# Swapping residues in a minibinder against gluconokinase

The target is gluconokinase from Gammaproteobacteria.

Target sequence: MTDVPKLLVVMGVSGSGKTTLARQLADQLDFAFMEADEFHSDEARQKMARAEPLDDEMREPWLNSMCQHLTRHQQSTVLAYSGLRRRHRQRFRELGYDTGFIWLHGQFDDIRRRLDNRQGHYMPASLLTSQFRDLEMPKGETDILMLDIHCNPKQLLTRATAAVSLLYRSA

Starting binder: DNIAYKIWLAFYQGKDKSLEIDKSKLKTEEGRKEQLKEIERRLREKLKGEKNGEKKVERFVKFFAAEIEINAEQ

All structures and binding changes here are computed predictions, not measurements.

## Round 1

Problem: Binder E73, in helix 3, hydrogen-bonds to target Q155. How does E73K compare with the starting design, our first incumbent?

Solution: It ranks about the same, so the incumbent stays. K73 makes no steady target contact, while binder W8 and R59 pick up target L166 and binder Y12 picks up target L147. The hydrogen bond may be dispensable, or these gains may offset its loss.

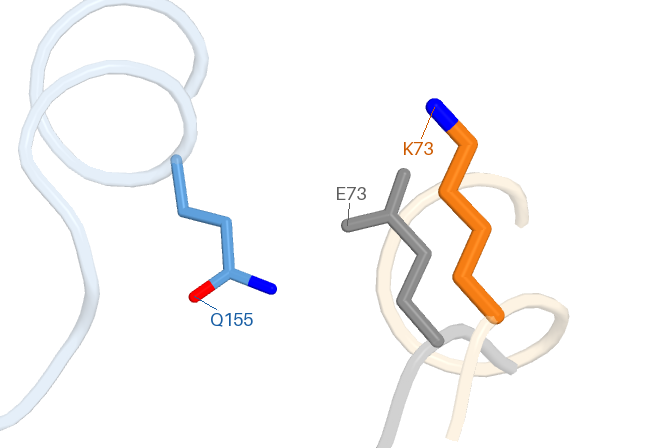
E73K beside target Q155, with the old side chain gray, the new one orange and the target blue. Only one of the repeated predictions is pictured each time, with dashes for its possible hydrogen bonds; the description keeps to bonds found in a majority of the models.

## Round 2

Problem: Binder K62, in helix 3, only grazes target A162. What does K62M do?

Solution: Predicted affinity is essentially unchanged, and the swap is dropped. M62 finds no lasting partner, suggesting a peripheral position. Elsewhere, binder Y12 gains target L147, and binder R59 nears the similarly charged target R169.

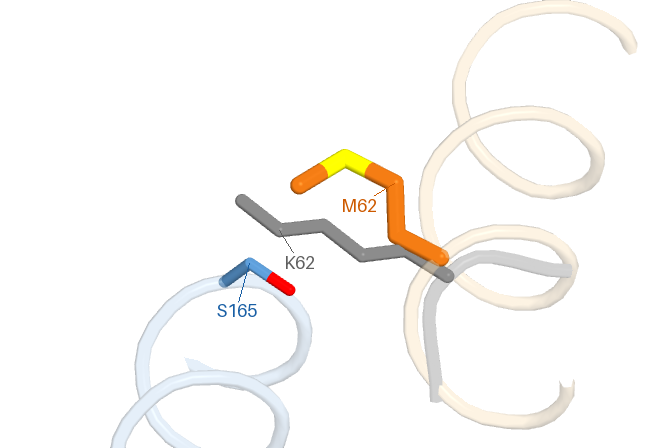
K62M with target S165.

## Round 3

Problem: Binder F60, in helix 3, rests against target L166. How does F60W fare?

Solution: It scores about level with the incumbent and is not kept. W60 still meets target L166, so a larger aromatic ring seems tolerated. Binder W8 adds contacts with target L147 and A163 and a hydrogen bond to the target's M146 backbone, without evident benefit.

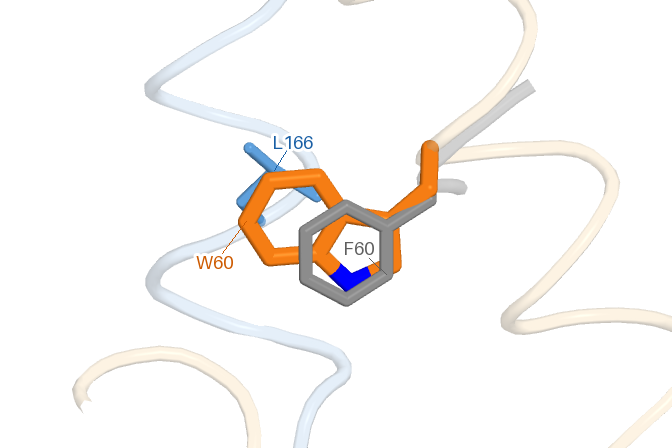
F60W with target L166.

## Round 4

Problem: Binder Y12, in helix 1, touches target M146, and binder R59, in helix 3, lies against target S165 and R169. What follows from Y12L plus R59V?

Solution: The pair ranks about the same and is dropped. The binder shifts, with L12 on target R159 and V59 on target S165. Binder Y5 trades target T142 for L145, binder W8 trades target M146 for L147 and R159, and binder F63 leaves target L166. Gains and losses may cancel.

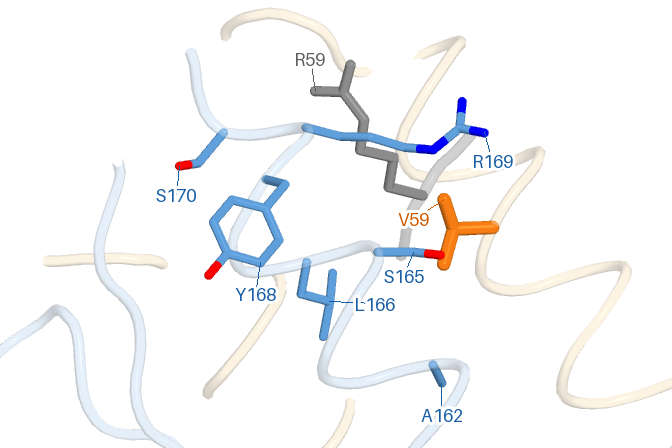
R59V with target A162, S165, L166, Y168, R169 and S170.

## Round 5

Problem: In helix 3, binder R59 contacts target S165 and R169, while binder K62 brushes target A162. What happens with R59W plus K62L?

Solution: The design is predicted to bind worse, so the incumbent stays. The binder cannot be placed reliably, leaving no contacts to interpret. Replacing two flexible, charged side chains with hydrophobic ones may suit this partly polar patch poorly, but neither swap can be blamed alone.

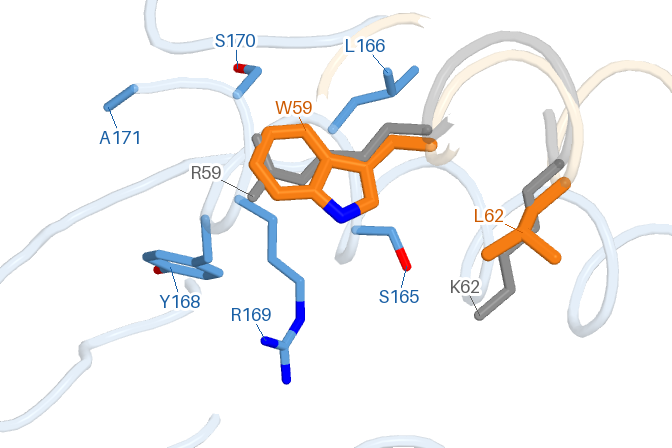
R59W and K62L with target S165, L166, Y168, R169, S170 and A171.

## Round 6

Problem: Binder W8, in helix 1, sits on the target strand residues L145 and M146. What does W8Y do?

Solution: It is predicted to bind better and becomes the incumbent. Y8 contacts target L145 and L166 and hydrogen-bonds to the target's M146 backbone. Binder Y12 also gains a hydrogen bond to target H105. Tyrosine probably fits because its ring reaches both leucines while its hydroxyl meets the strand. Tryptophan gains the L166 contact in round 1 and the backbone bond in round 3 without improvement, so the combination may be what matters.

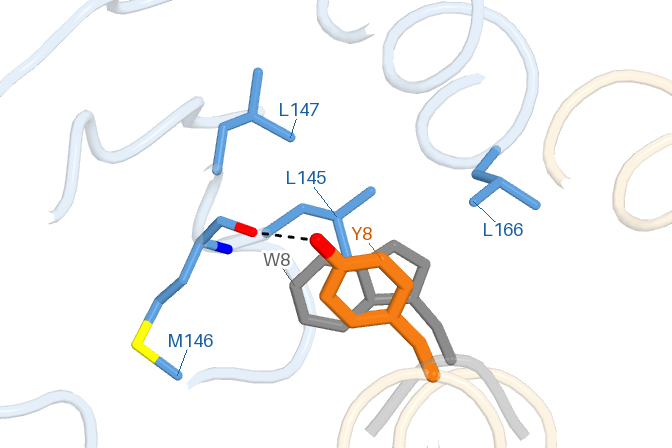
W8Y with target L145, M146, L147 and L166.

## Round 7

Problem: Binder N52 lies in a loop and has no steady target contact. How does N52D compare with the incumbent, now carrying Y8?

Solution: It ranks about the same and is not kept. D52 does not engage the target either, which probably explains why the added charge matters little.

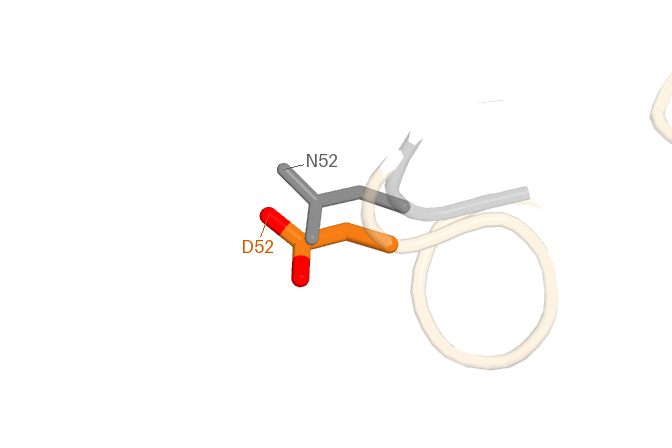
N52D, with no target residue near enough to draw.

## Round 8

Problem: Binder E69, in helix 3, has no consistent partner on the target. What does the charge-removing swap E69N do?

Solution: Predicted affinity decreases, so E69 stays. N69 also lacks a partner, but binder Y8 loses target L166. The effect seems indirect: asparagine favors helices less than glutamate does and might unsettle helix 3.

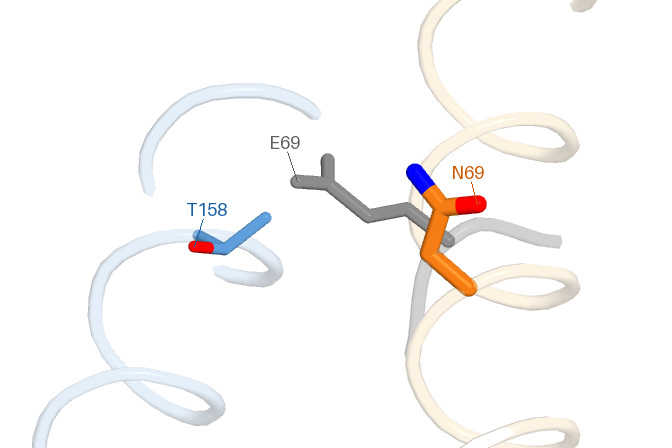
E69N with target T158.

## Round 9

Problem: At the same noncontacting binder position, E69D keeps the charge and shortens the side chain. How does it fare?

Solution: It scores below the incumbent and is dropped. D69 makes no steady contact, binder Y8 again loses target L166, and binder R59 moves its packing from target R169 to A171. Charge alone is apparently insufficient. Aspartate and asparagine are both poor helix formers, which could explain both results.

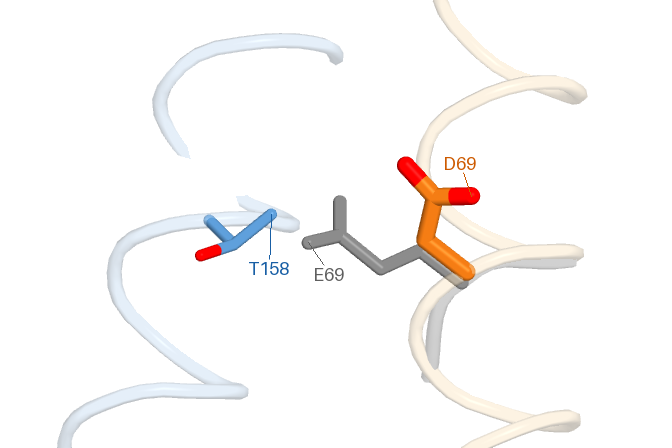
E69D with target T158.

## Round 10

Problem: Binder F60 places its ring from helix 3 against target L166. What does F60L do?

Solution: The design is predicted to bind more weakly, and F60 stays. L60 still touches target L166, but binder F63 loses target A162 while binder Y5 gains target L145. Since tryptophan is tolerated here, aromatic bulk may help support the neighboring packing.

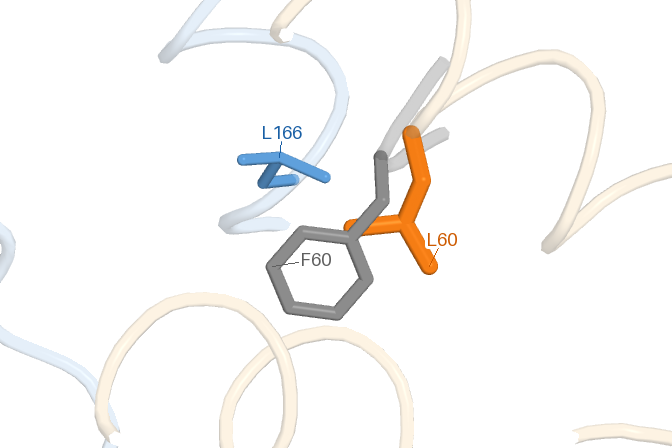
F60L with target L166.

## Round 11

Problem: Binder Y8, in helix 1, contacts target L145 and L166 and hydrogen-bonds to the target's M146 backbone. What happens when Y8F removes its hydroxyl?

Solution: It ranks worse, so Y8 stays. F8 lies against target L145, M146 and L166 but cannot form the hydrogen bond, and binder Y12 loses its bond to target H105. This supports the inference that position 8 benefits from ring and hydroxyl together.

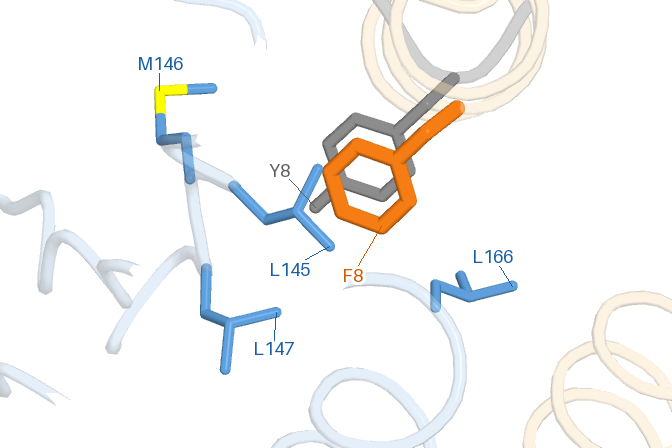
Y8F with target L145, M146, L147 and L166.

## Round 12

Problem: Binder Y12, in helix 1, hydrogen-bonds to target H105 and covers target M146, L147 and D148. How does Y12K fare?

Solution: It is predicted to bind worse and is dropped. K12 only skims target M146 and D148. Binder Y8 loses target L166, and binder E67 no longer packs against target R159. The cost may come from this wider loosening of the interface.

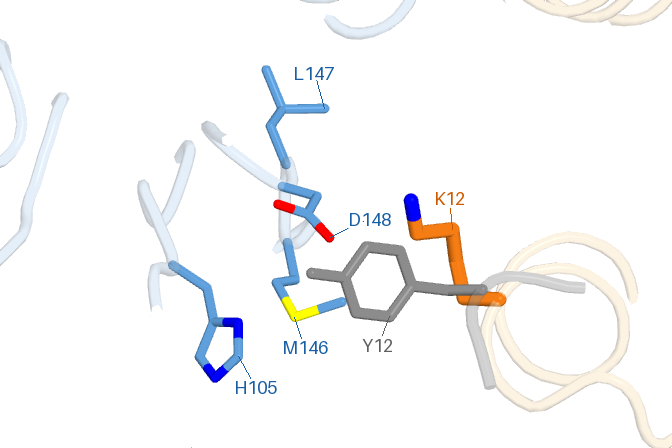
Y12K with target H105, M146, L147 and D148.

## Round 13

Problem: In helix 3, binder R59 leans on target R169 and hydrogen-bonds to its backbone, while binder I70 nestles against target Q155, T158 and R159. What do R59V and I70N do together?

Solution: The pair scores far below the incumbent and is discarded. No dependable binding arrangement emerges. A polar asparagine plausibly spoils the packing that isoleucine supplies. However, round 4 tolerates V59 only in a different sequence and pose, so I70N cannot be singled out.

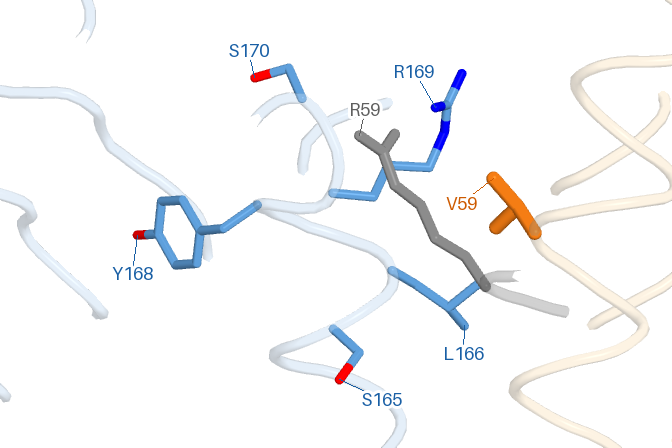
R59V with target S165, L166, Y168, R169 and S170.

## Round 14

Problem: In the incumbent, neither binder A4 in helix 1 nor binder K55 in helix 3 steadily touches the target. What follows from A4I plus K55D?

Solution: The design is predicted to bind far more tightly and becomes the incumbent. I4 reaches target L166, D55 hydrogen-bonds to target S170, and binder R59 gains hydrogen bonds to the target backbone at S165 and L166. Isoleucine likely extends the hydrophobic cluster, while aspartate may help position the binder's arginine and suit the nearby positive target R169 better than lysine does. Their contributions cannot be separated.

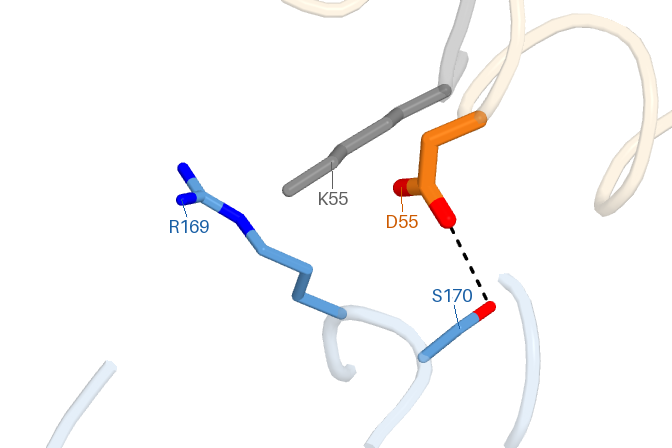
K55D with target R169 and S170.

## Round 15

Problem: With I4 and D55 in place, binder Y12 in helix 1 still bonds to target H105 and covers target M146, L147 and D148. What does Y12K do?

Solution: Predicted affinity increases, and the swap is kept. K12 again makes only glancing contact with target M146 and D148, which does not explain the gain. Unlike in round 12, binder Y8 keeps target L166 and binder E67 stays packed against target R159. Perhaps I4 and D55 steady the interface enough to accommodate lysine.

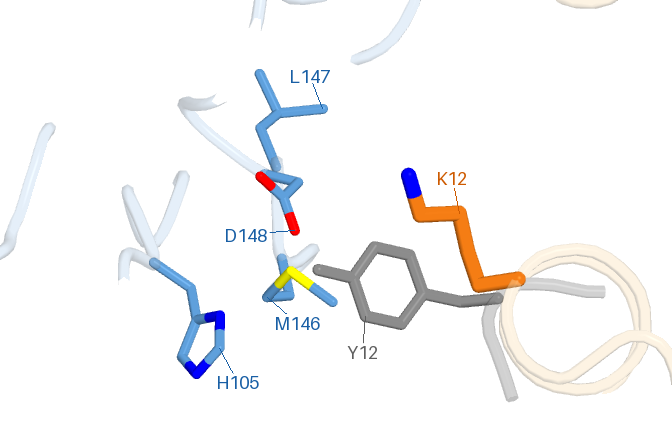
Y12K with target H105, M146, L147 and D148.

## The final design

The best design carries A4I, W8Y, Y12K and K55D. It ranks far better than the start, and its interface is predicted with confidence.

Final binder: DNIIYKIYLAFKQGKDKSLEIDKSKLKTEEGRKEQLKEIERRLREKLKGEKNGEDKVERFVKFFAAEIEINAEQ

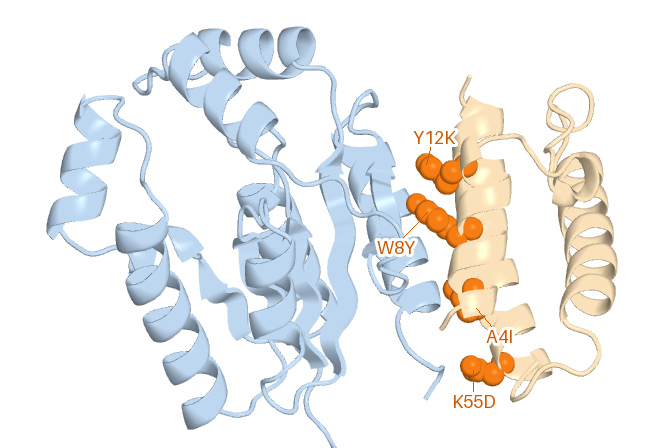
The final complex, with the target pale blue, the binder pale orange and side chains that differ from the start as orange spheres.

## What this target wants

The predictions favor a hydrophobic cluster around target L166, built from binder I4, Y8, F60 and F63. Position 8 does best as tyrosine, which also bonds to the target's M146 backbone, and position 60 prefers an aromatic ring to leucine.

Beside this cluster, they favor polar side chains: binder D55 bonds to target S170, and binder R59 to the target backbone at S165, L166 and Y168. Farther along helix 3, binder E67 forms a salt bridge with target R159, and the hydrophobic binder I70 rests on target Q155, T158 and R159, though neither is tested alone.

The predictions disfavor asparagine or aspartate at binder position 69, despite its lack of contacts, and the pairs R59W with K62L and R59V with I70N. The single swaps at binder positions 52, 62 and 73 matter little. Lysine at binder position 12 is favored only with I4 and D55 present, so a swap's predicted value can depend on the design that receives it.